Target sequence: MSSRKERTAGDDYLGDVKQEIIRCYNQVNQRIFNIGTKWVKVELSDHYIFVIAKHRRVAGNAIVDQKLPILSRMVDVVLLDEFKESLNIELSRQLNLDIETVLKDYDPLTELAGTLIVLNKPL

Starting nanobody sequence: DVQLVESGGGLVQPGGSLRLSCAASGRFFNLLLMGWFRQAPGKAREFVVAIRSDGGTYDAVSLEGRFTISRDNAKNTVYLQINSLRPEDTAVYYCASVFGNDPDRVGKPSGYTYWGQGTLVTVSS

Computed backbone of the complex, before any changes:
Amino acid sequence: MSSRKERTAGDDYLGDVKQEIIRCYNQVNQRIFNIGTKWVKVELSDHYIFVIAKHRRVAGNAIVDQKLPILSRMVDVVLLDEFKESLNIELSRQLNLDIETVLKDYDPLTELAGTLIVLNKPL
Amino acid sequence: DVQLVESGGGLVQPGGSLRLSCAASGRFFNLLLMGWFRQAPGKAREFVVAIRSDGGTYDAVSLEGRFTISRDNAKNTVYLQINSLRPEDTAVYYCASVFGNDPDRVGKPSGYTYWGQGTLVTVSS
Repeated sequence: MSSRKERTAGDDYLGDVKQEIIRCYNQVNQRIFNIGTKWVKVELSDHYIFVIAKHRRVAGNAIVDQKLPILSRMVDVVLLDEFKESLNIELSRQLNLDIETVLKDYDPLTELAGTLIVLNKPL
Repeated sequence: DVQLVESGGGLVQPGGSLRLSCAASGRFFNLLLMGWFRQAPGKAREFVVAIRSDGGTYDAVSLEGRFTISRDNAKNTVYLQINSLRPEDTAVYYCASVFGNDPDRVGKPSGYTYWGQGTLVTVSS
């Protein structure tokens, strides 16, 4: 019996929801940052969606980073804010989620991105 | 496991109306895009109508509004109302579902993960 064709209620159902969230995340990530991810993991809880992703840092312009570091930081903030807004819109559109806020941070030393999506209603 | 069970098919006269139901089991029904397809003998499976998780709908233009979809999230059920039935509406009607409201895939059978076994509608004088 091929378990890949037959779906079990809990794992297959939850897995398909997680895959749609991952698809939304990757679509927004590619559009805003033009980079791929090495992997993306999603965990679901009552009012929370946790997305952990691993990807290389988005390369800046080295001359601008060195000569105008404040401008580089401002660009980073704008891109992060655009990502959060775009992810909110995409998840709401694709899964009808009622999102209170999206929080996101990136650690270049570990190459890990963390995103916390807080819902107004449980899943 | 998600199971989709259609009901309400049968023999009807031209000009009549019929209401099909699709009951879904399992969690997260309120997140599903639900669709109806049909397949007449000797023809390819054809998109009829779909309803998004937020209640918005996608209709096949060729069916000119005779097919109305609705959903009841409390009952985990989607309905297809077929009005002004014609002999060319004779087909097996299939309920299908998927997570995601992607308009580029909504009209394609390959865009859906879960399928019912179908219910036969026969329109004859």

The target is a Peptococcaceae protein containing an MpsC domain, from a Na+-translocating membrane potential-generating system. Its site combines helical residues, including Leu14, Asp16, Val17, Glu20 and Arg93 to Leu95, with Tyr13, Asn96 and Leu123 in loops and Leu44 in a strand.

All structures and outcomes here are computed, not measured. Numbering runs sequentially along each chain rather than following an antibody scheme. Each design changes the parent, the best nanobody so far.

## Design 1: CDR2 and CDR3

Problem: Suppose we change Asp54 to Gln, Gly100 to Leu, Asn101 to Thr and Tyr114 to Met. What happens to binding?

Solution: It probably weakens sharply, and no reliable pose emerges. In the parent, Asn101 hydrogen-bonds to the backbone of target Arg93 and Gln94, and Tyr114 to target Asp16. Shorter Thr and nonpolar Met may forfeit those bonds, though no change is tested alone.

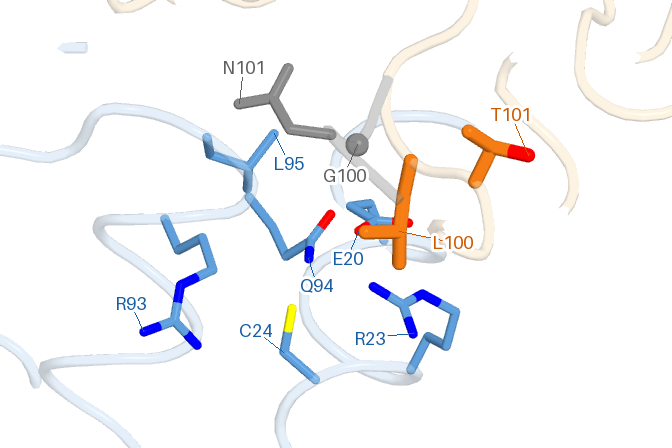
Gly100 to Leu and Asn101 to Thr on the parent's pose near target Glu20 and Gln94, with old side chains gray, new ones orange and target residues blue. Here and below, any dashes link polar atoms that lie close in one sampled model; the text goes by what most predictions agree on, which may be fewer bonds.

## Design 2: CDR1 and CDR3

Problem: If the binder carries Gly26 to Phe, Leu31 to Phe, Gly100 to Asp and Tyr114 to Ser, does binding get stronger?

Solution: No, it is predicted to be much weaker, with no dependable pose. Phe may crowd the spot where Leu31 meets target Val17 and Leu95, and Asp100 would bring negative charge near target Glu20. Neither suspect is isolated.

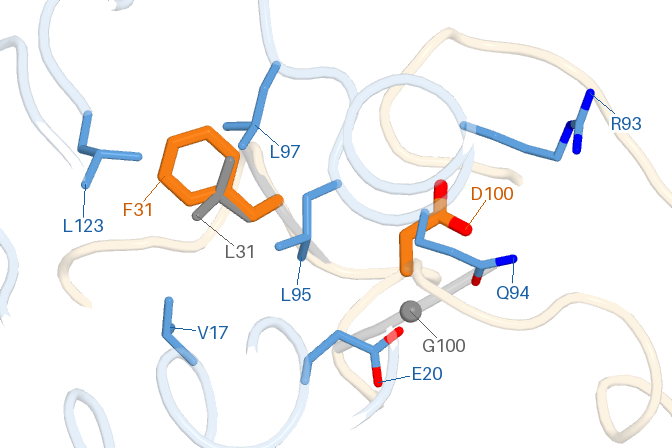
Leu31 to Phe and Gly100 to Asp on the parent's pose, with target Val17, Glu20 and Leu95.

## Design 3: Position 53

Problem: Is binding diminished by changing Ser53 to Gln in CDR2?

Solution: No, it is predicted to be enhanced. Ser53 only bonds through its backbone to target Asn96. The longer Gln keeps that bond, reaches the backbone of target Gln94 and rests against Leu95 and Asn96. This apparently outweighs some bonds to Gln94 lost by binder Asn101 and Asp102. This design becomes the parent.

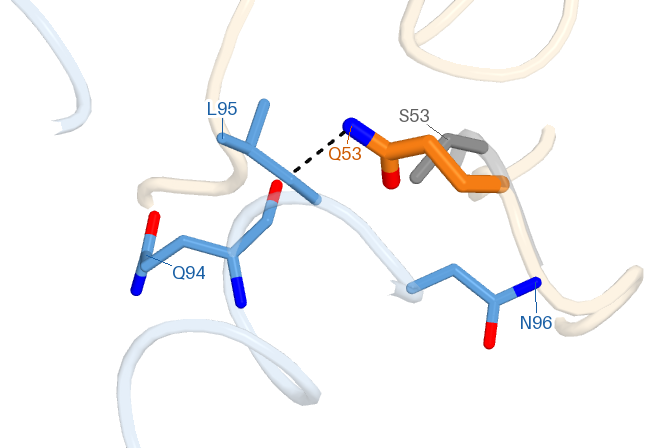
Ser53 to Gln beside target Gln94, Leu95 and Asn96.

## Design 4: Position 99

Problem: Does Phe99 to Tyr in CDR3 bring stronger binding than the parent's?

Solution: No, predicted binding falls steeply and the pose becomes uncertain. Phe99 lies against target Tyr13, Asp16 and Val17. Tyr adds only a hydroxyl, which suggests that this spot lacks room or a partner for a polar tip.

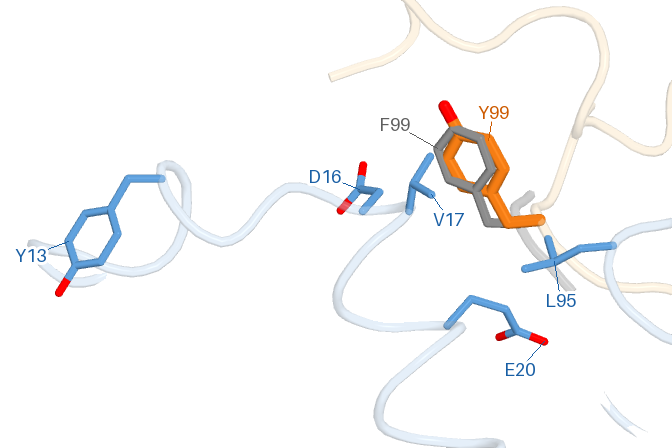
Phe99 to Tyr among target Tyr13, Asp16 and Val17.

## Design 5: Position 27

Problem: Will Arg27 to Thr in CDR1 let the binder engage more strongly?

Solution: No, far less strongly in the prediction. Arg27 only grazes target Tyr13, whereas Thr packs and hydrogen-bonds there, so the local contacts don't explain the loss. Charge may matter: a positive residue is gone, and binder Asp1 now sits near the similarly negative target Asp16.

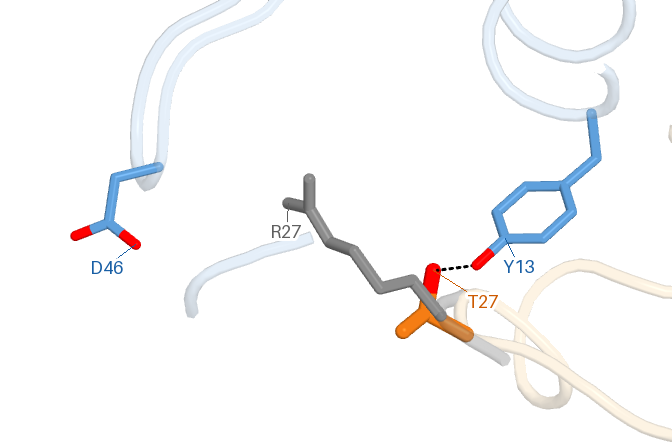
Arg27 to Thr with target Tyr13 and Asp46.

## Design 6: All three CDRs

Problem: Suppose we introduce Arg27 to Met, Gln53 to Asn, Asp54 to Lys and Gly100 to Asn. How does binding respond?

Solution: It likely weakens greatly, leaving no trustworthy pose. Arg27's charge disappears again, and Asn53 may be too short to reach target Gln94. Asp54 and Gly100 make little contact in the parent, but their replacements could also contribute.

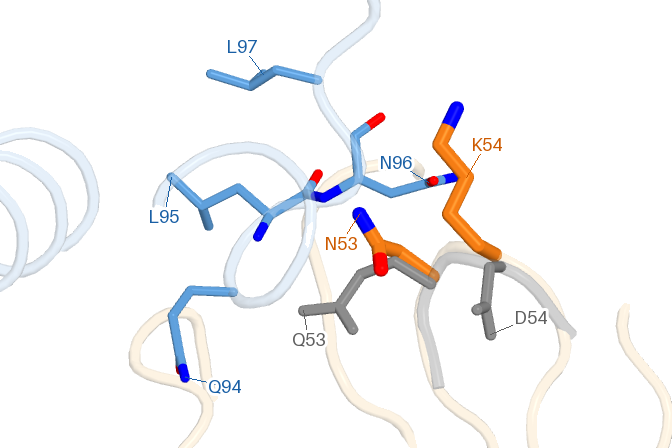
Gln53 to Asn and Asp54 to Lys on the parent's pose, near target Gln94 and Asn96.

## Design 7: Positions 28, 31, 53 and 114

Problem: With Phe28 to Leu, Leu31 to Ile, Gln53 to Phe and Tyr114 to Lys, would binding strengthen?

Solution: No, it is expected to weaken severely, and the binder has no clear placement. In CDR1, Phe28 covers target Tyr13, Leu14, Val17 and Leu123. A smaller Leu may underfill that greasy patch, although the other changes also disturb contacting residues.

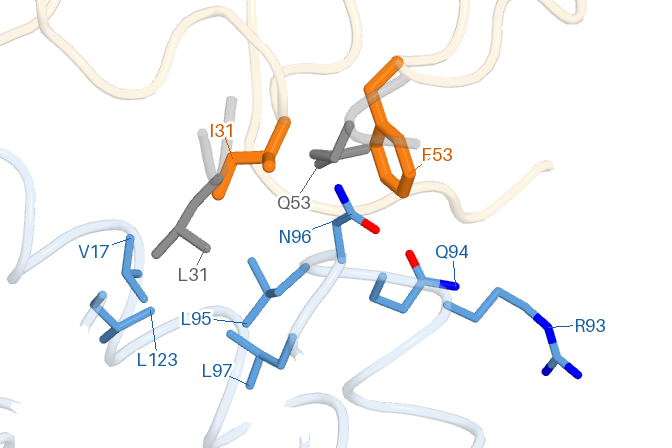
Gln53 to Phe and Leu31 to Ile, with target Val17, Leu95 and Asn96.

## Design 8: Positions 31, 100, 101 and 114

Problem: Is binding diminished with Leu31 to Gly, Gly100 to His, Asn101 to His and Tyr114 to Phe?

Solution: Yes, heavily in the model, which finds no convincing pose. Gly removes the side chain that meets target Val17 and Leu95, while Phe lacks the hydroxyl for bonding to target Asp16. These costs can't be separated from those of the histidines.

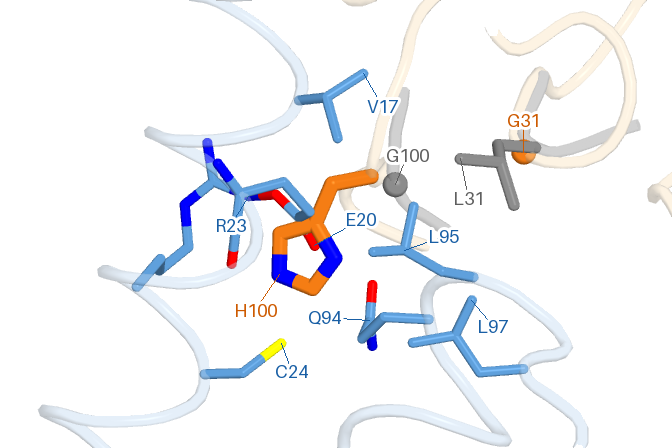
Gly100 to His and Leu31 to Gly on the parent's pose, with target Val17, Glu20 and Leu95.

## Design 9: Positions 28, 30, 53 and 114

Problem: Do Phe28 to Trp, Asn30 to Val, Gln53 to His and Tyr114 to His produce stronger binding?

Solution: No, computed binding is far weaker, without a settled pose. The histidines may not reproduce the bonds from Gln53 and Tyr114 to target Gln94 and Asp16, but the cause remains open.

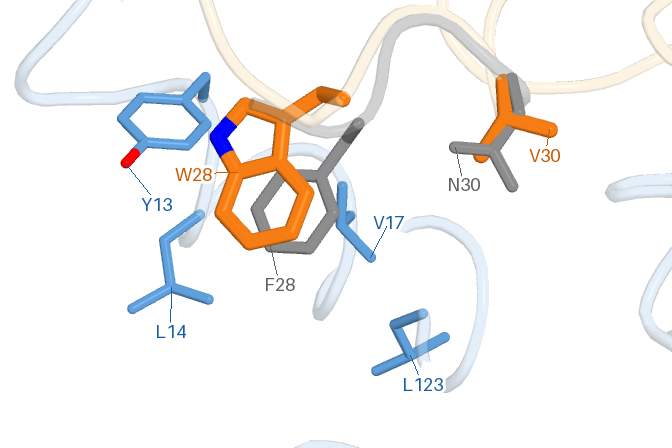
Phe28 to Trp and Asn30 to Val on the parent's pose, near target Tyr13, Leu14 and Leu123.

## Design 10: Positions 27, 28, 30 and 114

Problem: Will Arg27 to Trp, Phe28 to Ile, Asn30 to Phe and Tyr114 to Arg tighten the binder's hold?

Solution: No, the predicted hold is much looser and the pose unreliable. Arg114 could in principle pair with target Asp16, but the aromatic rings at 28 and 114, both touching target Tyr13, are gone. Any of the changes could be responsible.

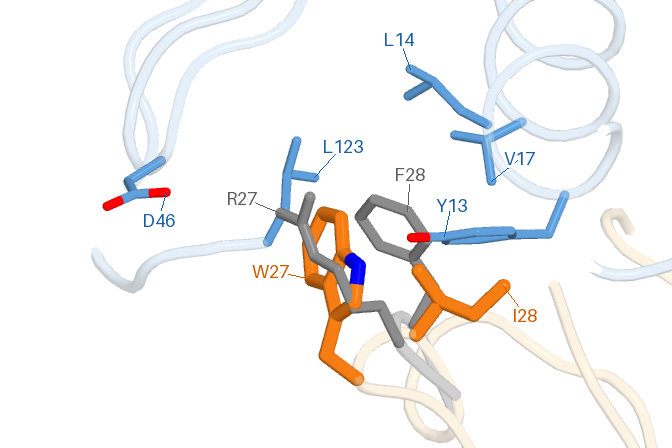
Phe28 to Ile and Arg27 to Trp on the parent's pose, with target Tyr13, Leu14 and Val17.

## Design 11: Position 30

Problem: Suppose we change just Asn30 to Ser in CDR1. What happens?

Solution: Probably little change in binding. Both small polar residues merely brush target Leu95, so there seems little to gain or lose. The parent keeps Asn30.

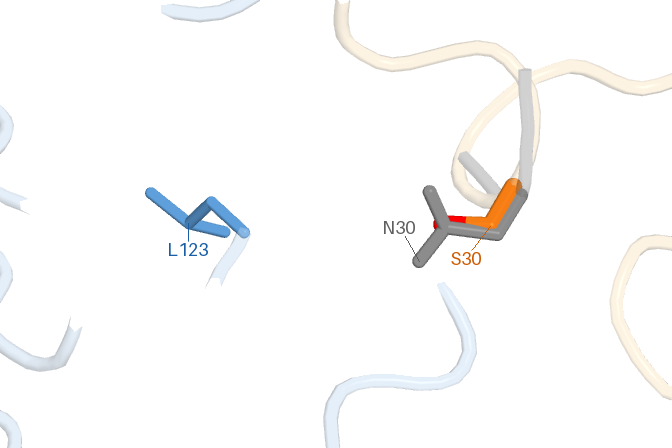
Asn30 to Ser near target Leu123.

## Design 12: Position 28

Problem: If the binder carries Phe28 to Trp alone, does binding get stronger?

Solution: No, it is predicted to weaken. Trp keeps Phe's contacts with target Tyr13, Leu14, Val17 and Leu123, and adds packing and a hydrogen bond to the backbone at Asp12. The contacts don't account for the decline, though the larger ring may fit less comfortably.

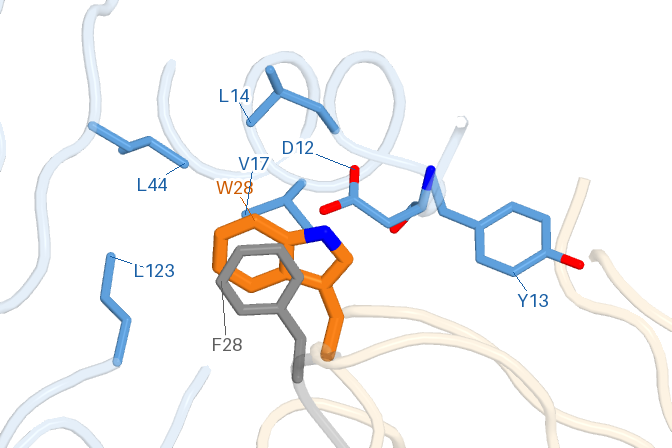
Phe28 to Trp with target Asp12, Tyr13, Leu14, Val17 and Leu123.

## Design 13: Position 30 again

Problem: Is binding diminished in the Asn30 to Phe variant?

Solution: Yes, drastically in the prediction, with no credible pose. Asn30 hardly touches the target and Ser is tolerated, so the trouble is probably a bulky nonpolar ring crowding this edge or reshaping CDR1.

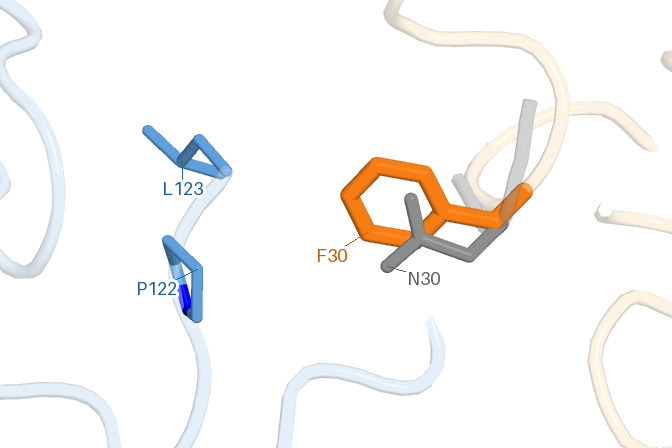
Asn30 to Phe near target Pro122 and Leu123.

## Design 14: Positions 31, 32, 53 and 97

Problem: Do Leu31 to Met, Leu32 to Met, Gln53 to Gly and Ser97 to Leu bring stronger binding?

Solution: Yes, stronger binding is predicted. Binder Met32 in CDR1 and Leu97 in CDR3 both settle against target Tyr13, where their predecessors make no lasting contact. Met31 still meets target Val17 and Leu95. Gly53 gives up Gln's bonds, but binder Asn30 gains a backbone bond to target Asn96.

Nonpolar packing around the Tyr13 ring is a plausible explanation, though no single change can take the credit. All of them pass into the new parent.

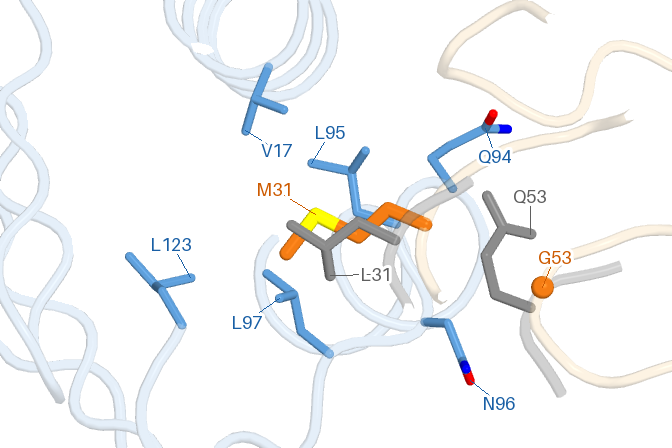
Leu31 to Met and Gln53 to Gly, with target Val17, Leu95 and Asn96.

## Design 15: Position 31

Problem: Will Met31 to Leu let the binder engage more strongly?

Solution: Yes, more strongly in the model, and the change is kept. Both residues contact target Val17 and Leu95, but the branched, less flexible Leu may fit more snugly. Binder Asn101 also regains a backbone-to-backbone bond with target Gln94, and Gln3 replaces Val2 against target Tyr13. The previous gain therefore seems to have come despite Met31.

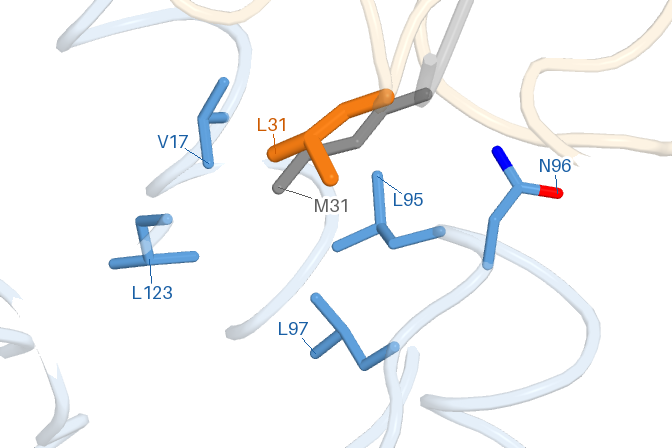
Met31 to Leu beside target Val17 and Leu95.

## The resulting nanobody

Design 15 is the best overall, with a confidently modelled interface and far better predicted binding than the start. Its net changes are Leu32 to Met, Ser53 to Gly and Ser97 to Leu.

Final sequence: DVQLVESGGGLVQPGGSLRLSCAASGRFFNLMLMGWFRQAPGKAREFVVAIRGDGGTYDAVSLEGRFTISRDNAKNTVYLQINSLRPEDTAVYYCALVFGNDPDRVGKPSGYTYWGQGTLVTVSS

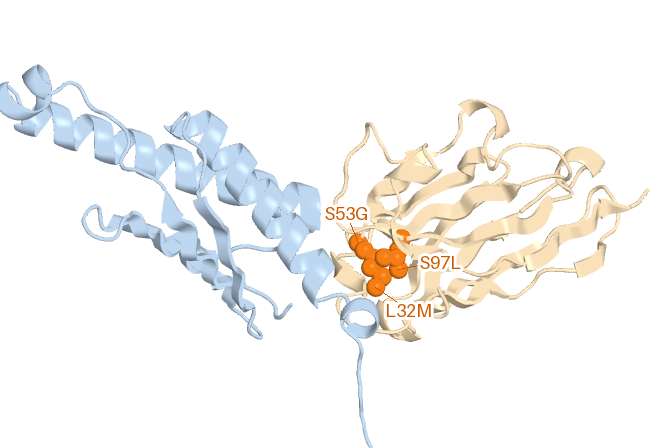
The final complex, with the target pale blue, the binder pale orange and side chains that differ from the start as orange spheres.

## What this target wants

The predictions favor a nonpolar core around target Tyr13, Leu14, Val17 and Leu95. On the binder, that means Phe at 28 and 99, Leu at 31, and probably Met32 and Leu97 against Tyr13.

At the rim, they favor keeping Asn101 to bond with the backbone of target Arg93 and Gln94, and Tyr114 to bond with target Asp16, although neither is changed alone. Position 30 suits a small polar residue. At 53, Gln beats Ser, yet the best design manages with Gly.

The models argue against Tyr at 99, Trp at 28, Phe at 30 and Thr in place of Arg27. As the changes at 27 and 28 show, extra contacts need not mean better predicted binding.